# A Workshop on One Minibinder and Its Target from Derxia

The target is a DUF1488 family protein from the bacterium Derxia, and the sequence shown may be one domain of it. The binder is a 70-residue minibinder. Every structure here is computed, and every change in binding is a model's prediction, not a laboratory observation.

Target sequence: MERSGPLHEHWLWLRLRDASGKRVTYLIERETLIALEGAEFSDLDQAYERHTDRIETAARQRFDAAGHGDAIVLTLDDLDGIG

Starting design: SSKDDLAKELNEIVELIEQSKNPKRLAKKVEKAIAKFAKAMKSGDPKETKKVLKELRKHRAEVEKEVENQ

Here is the predicted structure of the unmutated complex.
């Protein structure tokens, strides 16, 4: 599984494959990552690098719980629940 | 459902942007629509969702056209 997608100023874009091999888009707002990291926050890519396992776990749990198809917005609550 | 349609449209837009020669520029062009998508998905308001879906379909058509010209 590979993180991909264009760099964006306000949103971290992730493309993860579900169990069927279909790519699902996950979006994480910049403000969510700022809230997660506090003073450590520098940019979206570094935040992803520091929290890859947490973010990917939250993405899979949210997909399994919600089943809302092809694009999902992850919230701070989604990420804090992994901790 | 309308939320399923909305999520499908956004996923297709992201796929097209990833295929483009200038993904950063195209992502910027749809930035406000993505914010509206996130709001609609959180609220669940059917009228807001339908409105955003129409906007996303317009953006998809625009992005498809740009990718075809590459």
């Amino acid at each position: 599984m590979e993180r991909s997608g264009p760099l964006h100023e306000h949103w971290l874009w992730l493309r993860l494959r579900d169990a069927s091999g279909k790519r699902v888009t996950y979006l994480i707002e910049r403000e969510t990552l700022i809230a997660l990291e506090g003073a450590e926050f520098s940019d979206l890519d570094q935040a992803y690098e520091r929290h890859t396992d947490r973010i990917e776990t939250a993405a899979r749990q949210r997909f399994d719980a919600a089943g809302h198809g092809d694009a999902i917005v992850l919230t701070l609550d989604d990420l804090d629940g992994i901790g | 459902s309308s939320k399923d349609d909305l999520a499908k449209e956004l996923n297709e837009i992201v796929e097209l942007i990833e295929q483009s020669k200038n993904p950063k520029r195209l992502a910027k062009k749809v930035e406000k629509a993505i914010a509206k998508f996130a709001k609609a998905m959180k609220s669940g308001d059917p009228k807001e969702t339908k409105k955003v879906l129409k906007e996303l379909r317009k953006h998809r058509a625009e992005v498809e056209k740009e990718v075809e010209n590459q």

The starting design meets the target through its first two helices. On helix 1, binder residues A7 and L10 rest against the target's A71, and N11 hydrogen-bonds to T25 and to the backbone of R23. V14 lies against W13, R15 and T25, while the acids E15 and E18 form salt bridges with the target's arginines R15 and R23. On helix 2, E31 reaches H8 and H10, I34 covers W11 and W13, F37 fills a pocket of L27, A71 and V73, and A38 sits against W11 and V73. In short, a greasy stripe is flanked by acids that face basic residues.

Each variant below is built on the current lead, which at first is the starting design.

## 1. A7I, I17V and K28F

What happens when A7 grows to isoleucine, I17 shrinks to valine, and K28 becomes phenylalanine? The model gives a predicted loss, so the starting design remains the current lead. Before the change, A7 touches the target's A71 and I17 touches P6 and W13. Afterwards I7 meets D70 instead, V17 keeps only P6, and F28 finds no lasting partner on the target. Binder residue L10 also loses A71, and N11 loses D70 and its bond to the backbone of R23. Perhaps the bulkier residue 7 crowds its neighbors, but three replacements share this result.

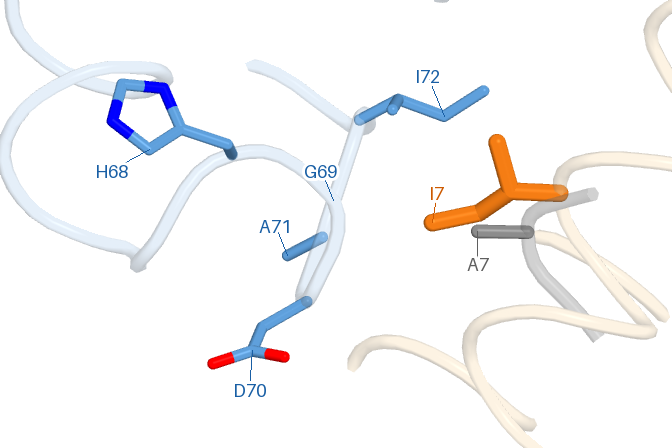
Close-up of A7I with target residues H68, G69, D70, A71 and I72; the old side chain is gray, the new one orange and the target blue. Here and below, any dashes link polar atoms that lie close in one sampled model; the text follows the consensus of the predictions, so the two can differ.

## 2. K28R and V30I

Can two conservative replacements on helix 2, K28R and V30I, matter? Predicted affinity rises, and this variant becomes the current lead, carrying R28 and I30 forward. The contacts don't say why. K28 only grazes the target's H8 and E9, and R28 holds no steady contact at all. Neither V30 nor I30 has a lasting contact with the target here. The gain belongs to the pair, with its cause left open.

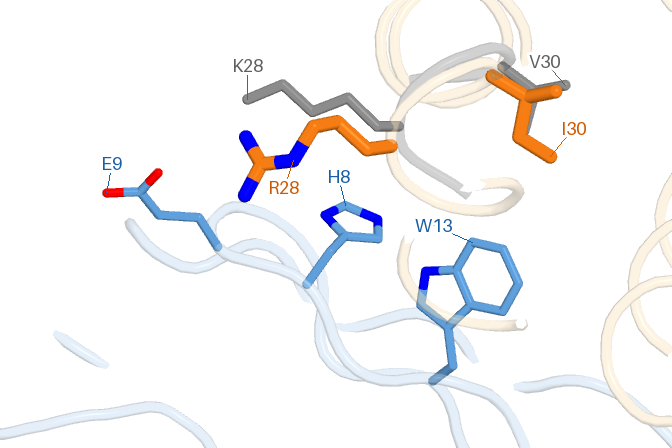
Close-up of K28R and V30I with target residues H8, E9 and W13.

## 3. K8R, V14I and E15D

How does helix 1 respond to three replacements that preserve charge or greasiness: K8R, V14I and E15D? Predicted affinity falls, and the lead stays as it was. Most contacts survive. R8 still lies against the target's D70, I14 still covers W13, R15 and T25, and D15 still pairs with R15. The recorded difference is at binder residue N11, which loses its bond to the backbone of T25. Aspartate is shorter than glutamate, which may weaken its hold on R15, though the contacts don't settle the matter.

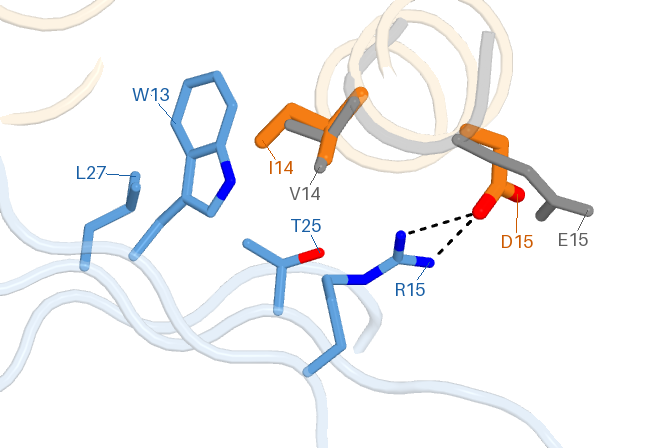
Close-up of V14I and E15D with target residues W13, R15, T25 and L27.

## 4. D4N, N11M and V14Q

What if helix 1 takes D4N, N11M and V14Q together? This brings a large predicted loss, and the lead is unchanged. The model no longer settles on a dependable placement, so there are no new contacts to read. In the lead, D4 merely brushes the target's D70, but N11 is busy: its side chain bonds to R15, T25 and the backbones of R23 and T25, and its own backbone bonds to R15. Methionine's side chain can't replace those polar bonds, a likely part of the problem. V14Q also puts a polar group where valine meets W13.

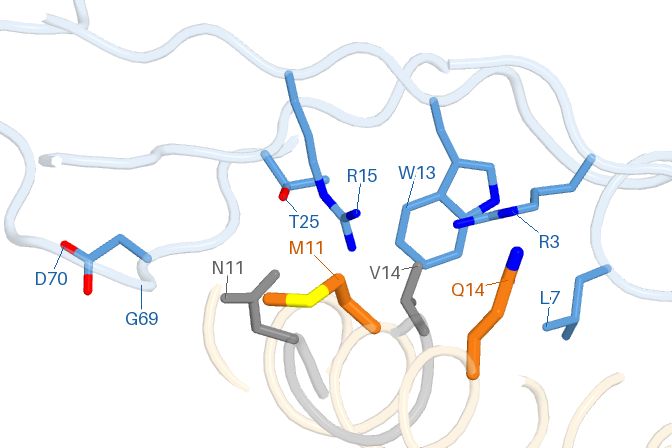
Close-up of N11M and V14Q with target residues R3, L7, W13, R15, T25, G69 and D70.

## 5. V14N, K24R and F37Y

Can the interface absorb V14N, K24R and F37Y? Not according to the model, which predicts a large loss; the lead holds its place. The binder settles differently on the target. N14 touches L7 and W13 but gives up R15 and T25, and Y37 only skims W11 where F37 had filled the space by L27, A71 and V73. R24 does gain a salt bridge to the target's E2, and binder residue E31 now reaches P6. Against that, N11 loses its bonds to R15 and to the backbones of R23 and T25. Adding polar groups at two greasy positions probably contributes.

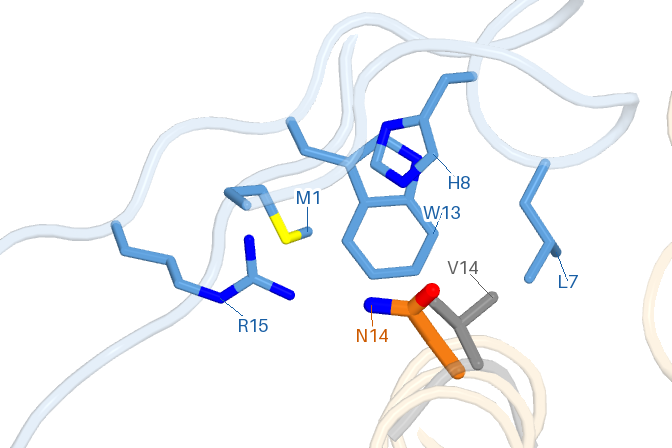
Close-up of V14N, with the old binder laid onto the new pose, and target residues M1, L7, H8, W13 and R15.

## 6. P23Q, E31Q and A38Q

What do three glutamines do on helix 2, at P23Q, E31Q and A38Q? They bring a predicted loss, so none is kept. Q23 drops the contact P23 has with the target's P6. Q31 loses the hydrogen bond to H10 and only skims H10 and W11. Q38, by contrast, still rests against W11 and V73. Elsewhere on the binder, A7 gains D70 while N11 loses the backbone of T25. Glutamine lacks glutamate's negative charge, which may matter beside the histidine, but the three replacements can't be separated.

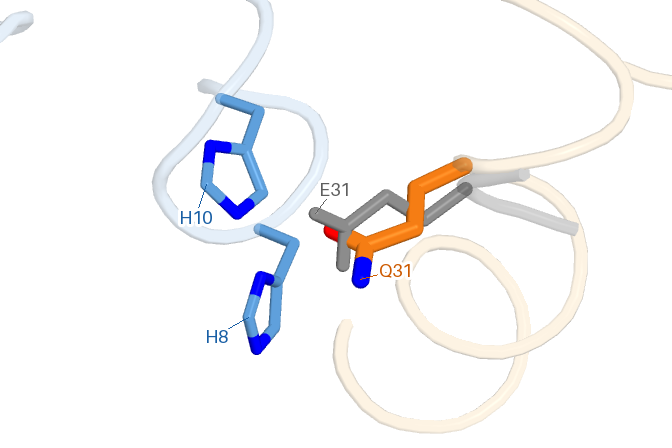
Close-up of E31Q with target residues H8 and H10.

## 7. E31R and I34V

Suppose E31 switches charge, as E31R, and I34 loses a little bulk, as I34V. The predicted loss is large, and the lead doesn't change. Yet the listed contacts look the same: R31 still bonds to and rests against the target's H10, and V34 still covers W11. So the contacts don't explain the result. The reversed charge at position 31 is one possible cause, and the smaller side chain at 34 is another.

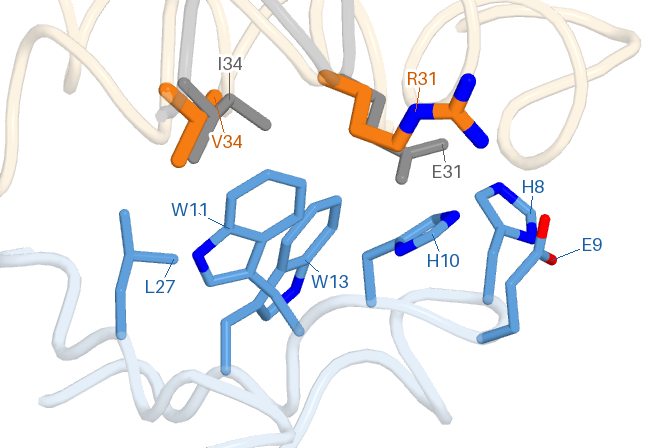
Close-up of E31R and I34V with target residues H8, E9, H10, W11, W13 and L27.

## 8. E18P and A27S

Can E18 become proline while A27 becomes serine? Predicted affinity falls steeply, and both replacements are dropped. The model finds no placement it can trust. In the lead, E18 bonds to the target's S4, lies along R15 and forms salt bridges with R15 and R23, while A27 sits against P6 and W13. Proline carries no charge to offer the two arginines, a probable contributor. A27S might also play a part.

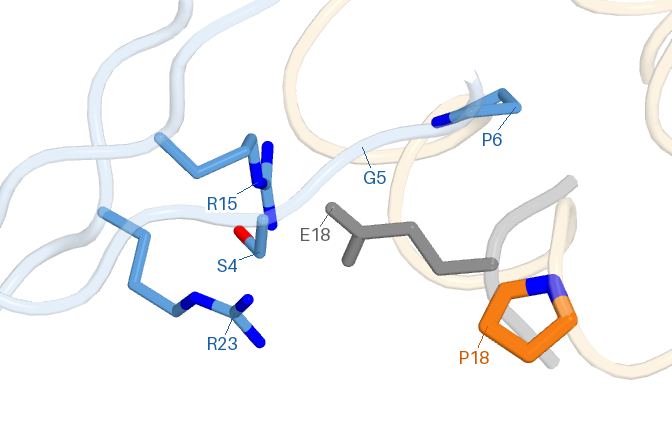
Close-up of E18P, with the variant laid onto the earlier design's pose, and target residues S4, G5, P6, R15 and R23.

## 9. E18A and E31M

What remains if two acids go, through E18A and E31M? Again there is a large predicted loss, and the lead stands. A18 only brushes the target's R15, so the bond to S4 and the salt bridges to R15 and R23 vanish. M31 trades H10 for contact with H8. On the binder, N11 also loses R15 and the backbone of T25, and A38 loses V73. The missing charge at position 18 is a reasonable suspect, though E31M is present too.

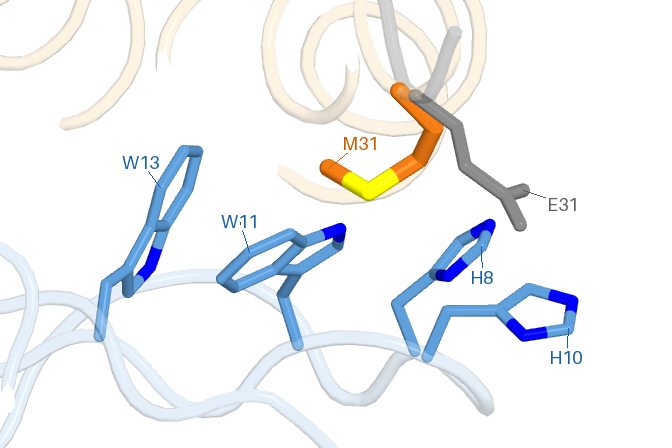
Close-up of E31M with target residues H8, H10, W11 and W13.

## 10. K8L and E31L

Can leucine serve at both K8 and E31, as K8L and E31L? Predicted affinity is essentially unchanged, so the lead is kept and neither leucine is carried forward. L8 still rests against the target's D70. L31 gives up the hydrogen bond to H10 but lies against both H8 and H10, and binder residue R28 picks up a bond to H8. Greasy contact with the histidine rings may make up for the lost polar bond.

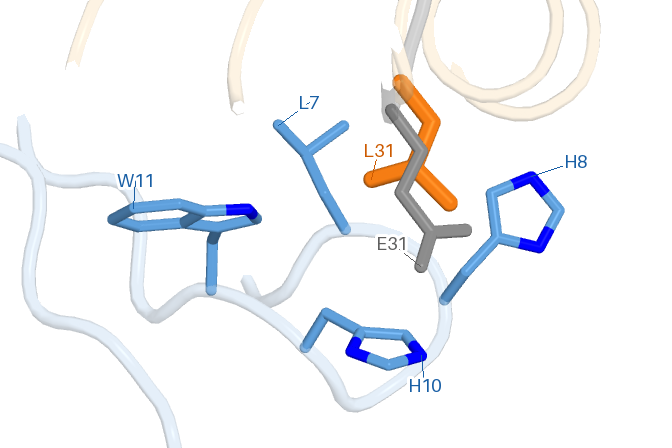
Close-up of E31L with target residues L7, H8, H10 and W11.

## 11. K8A and A27N

How does the interface take K8A together with A27N? There is a predicted loss, and the lead remains in place. A8 only skims the target's D70, and N27 leaves P6 and W13 for H8. The surroundings rearrange: binder residue E31 swaps H10 for a bond to H8 and contact with W11, and A38 reaches the target's E29. Meanwhile N11 loses the backbone of T25, and F37 loses A71. The larger, polar asparagine may suit the spot by W13 less well than alanine.

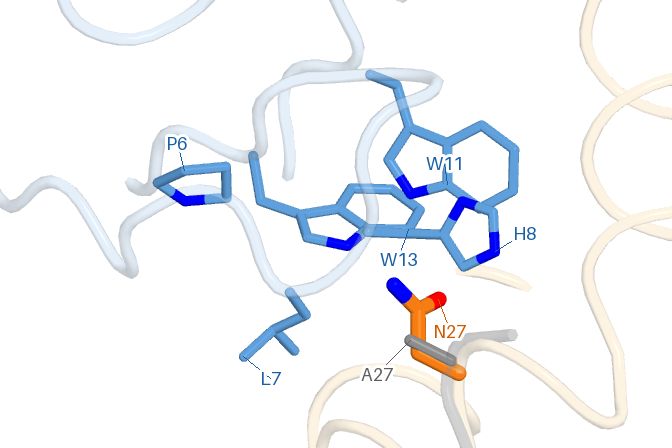
Close-up of A27N with target residues P6, L7, H8, W11 and W13.

## 12. N11K and F37I

What if N11 becomes lysine and F37 becomes isoleucine? The model predicts a large loss and offers no placement worth relying on, so the lead carries on. At stake are N11's hydrogen bonds to the target's R15, T25 and the R23 backbone, and F37's contacts with L27, A71 and V73. Lysine brings a positive charge near two arginines, which probably hurts. Isoleucine is greasy but lacks the aromatic ring, and its share of the loss can't be isolated.

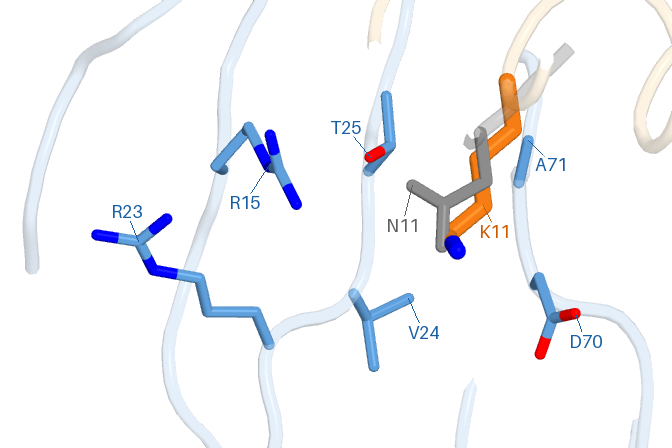
Close-up of N11K with target residues R15, R23, V24, T25, D70 and A71.

## 13. P23K, A27G and A35T

Can helix 2 take P23K, A27G and A35T at once? Yes, with a predicted gain: this variant becomes the current lead, and K23, G27 and T35 are carried forward. Some contacts shrink. K23 lets go of the target's P6, G27 only grazes W13, and binder residue A38 loses V73. Others appear. T35 bonds to W11, E31 now bonds to the backbone of W11, and E15 lies against R15. Threonine has a hydroxyl that alanine lacks, which fits the new bond, but the credit belongs to all three replacements.

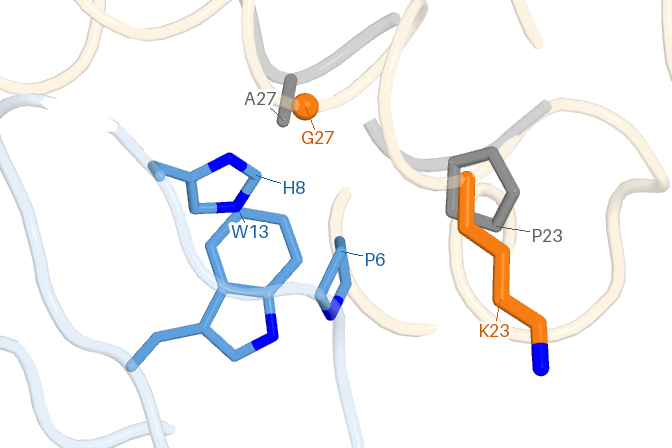
Close-up of A27G and P23K with target residues P6, H8 and W13.

## 14. E18K, E31R and A38R

What follows from adding three positive charges, through E18K, E31R and A38R? A large predicted loss follows, and the lead is retained. No trustworthy placement emerges. In the lead, E18 pairs with the target's R15 and R23, E31 bonds to the backbones of H10 and W11 despite sitting near the acid E9, and A38 rests against W11. Lysine at 18 would face arginines of the same charge, a likely source of trouble, with the other two arginines also in play.

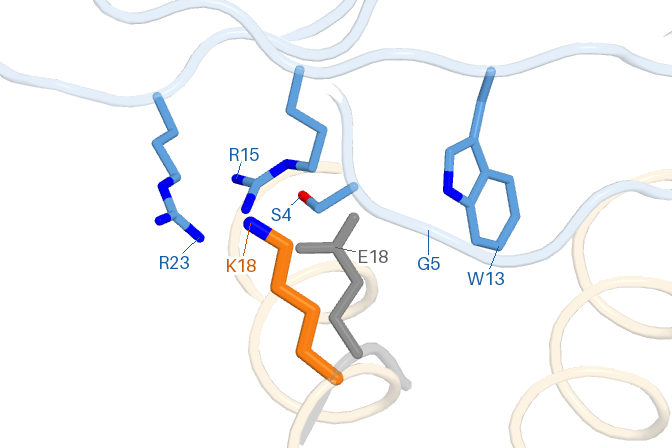
Close-up of E18K, with the variant laid onto the earlier design's pose, and target residues S4, G5, W13, R15 and R23.

## 15. A7L and L10Y

Is there room for larger side chains at A7L and L10Y? The model suggests not: predicted affinity drops sharply, and the lead stays put. Both A7 and L10 rest against the target's small A71, and with the replacements the binder has no reliable placement. Excess bulk is the simplest inference, though the pair doesn't show which residue matters more.

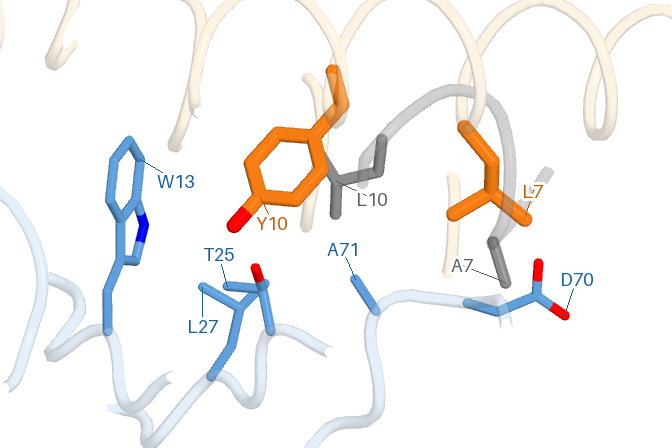
Close-up of L10Y and A7L with target residues W13, T25, L27, D70 and A71.

## 16. V14H and E15Y

Can rings replace the neighbors V14 and E15, as V14H and E15Y? They come with a large predicted loss, and the lead is untouched. The placement becomes unreliable. V14 had covered the target's W13, R15 and T25, and E15 had held R15 by a salt bridge. Tyrosine at 15 has no negative charge for that arginine, which may explain part of the fall; histidine at 14 is a second suspect.

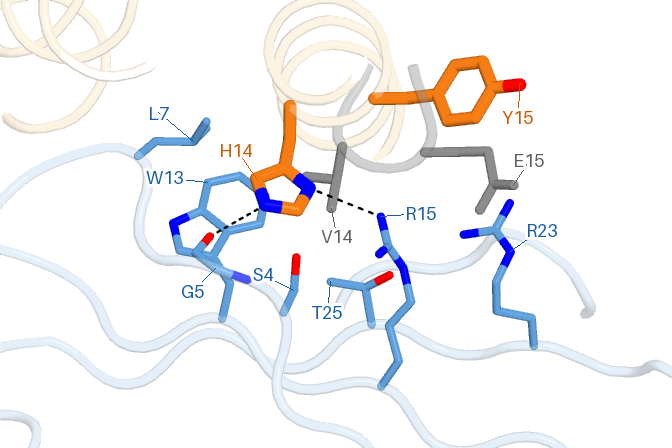
Close-up of V14H and E15Y with target residues S4, G5, L7, W13, R15, R23 and T25.

## 17. I17V and E31N

What do the smaller side chains of I17V and E31N do? The result is a predicted loss, leaving the lead as it is. V17 still touches the target's W13. N31, however, gives up the backbone bonds to H10 and W11 and instead bonds to H8, and binder residue E15 no longer rests against R15. Asparagine is shorter than glutamate, so it may not reach the same partners. I17V may add to the loss.

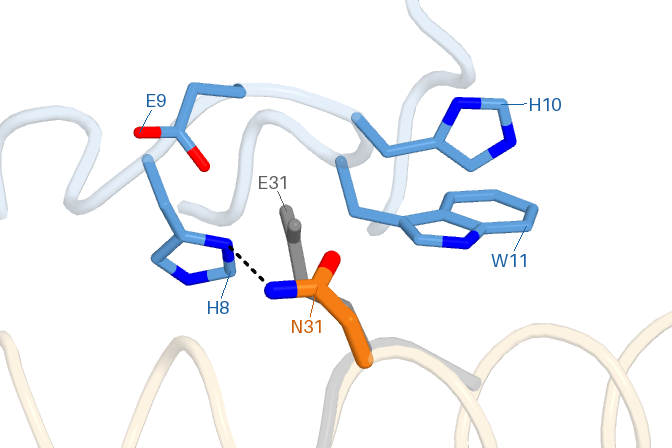
Close-up of E31N with target residues H8, E9, H10 and W11.

## 18. D4S, V14K and F37M

How do D4S, V14K and F37M fare together? The predicted loss is large, and the current lead survives. The model can't place this binder dependably. D4 only grazes the target's H68 and D70, but V14 covers W13, R15 and T25, and F37 fills the space by L27, A71 and V73. A charged lysine is a poor match for valine's greasy contacts and sits near R15, a plausible reason, though F37M may share the blame.

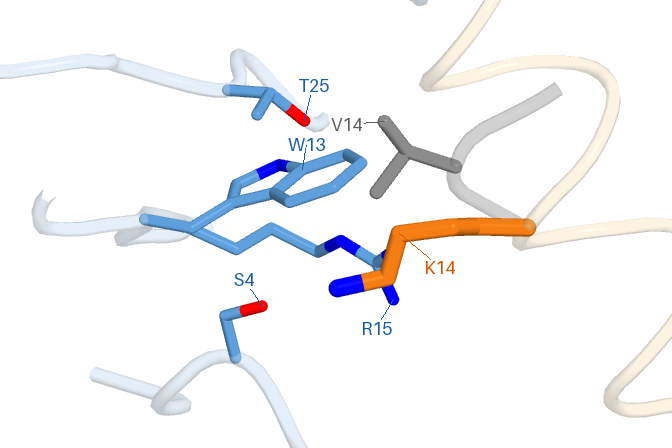
Close-up of V14K with target residues S4, W13, R15 and T25.

## The best design and what this target wants

The overall best is the lead from variant 13. It differs from the starting design by P23K, A27G, K28R, V30I and A35T, and its predicted gain over that start is large.

Final design: SSKDDLAKELNEIVELIEQSKNKKRLGRKIEKAITKFAKAMKSGDPKETKKVLKELRKHRAEVEKEVENQ

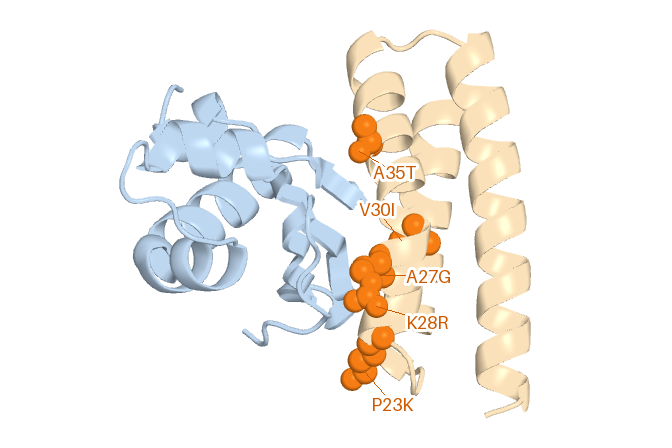
The whole final complex, with the target pale blue, the binder pale orange, and the side chains that differ from the start as orange spheres.

The predictions favor a greasy core with polar anchors around it. At binder position 14, they favor valine against the target's W13, R15 and T25; isoleucine keeps the contacts but comes with a loss, and asparagine, glutamine, histidine and lysine all appear in large losses. At position 37, they favor phenylalanine beside L27, A71 and V73, since tyrosine, isoleucine and methionine fare badly in their combinations. Positions 7 and 10 seem to want alanine and leucine against A71, with extra bulk avoided. Isoleucine at 17 and 34 covers the tryptophans, and valine at either appears only in losses.

Among the polar anchors, keep asparagine at 11, where methionine and lysine both accompany large losses. Keep glutamate at 18 facing R15 and R23, where alanine, proline and lysine do no better. Glutamate at 15 also looks preferable to aspartate or tyrosine.

Position 31 is subtler. Glutamate serves well and leucine is tolerated alongside K8L, but arginine appears only in large losses. At 38, small alanine is the safer choice over glutamine or arginine. Around the edge, the favored set is lysine at 23, glycine at 27, arginine at 28, isoleucine at 30 and threonine at 35, though these were tested only in groups. Nearly every lesson here shares that limit, so single replacements would be the natural next test.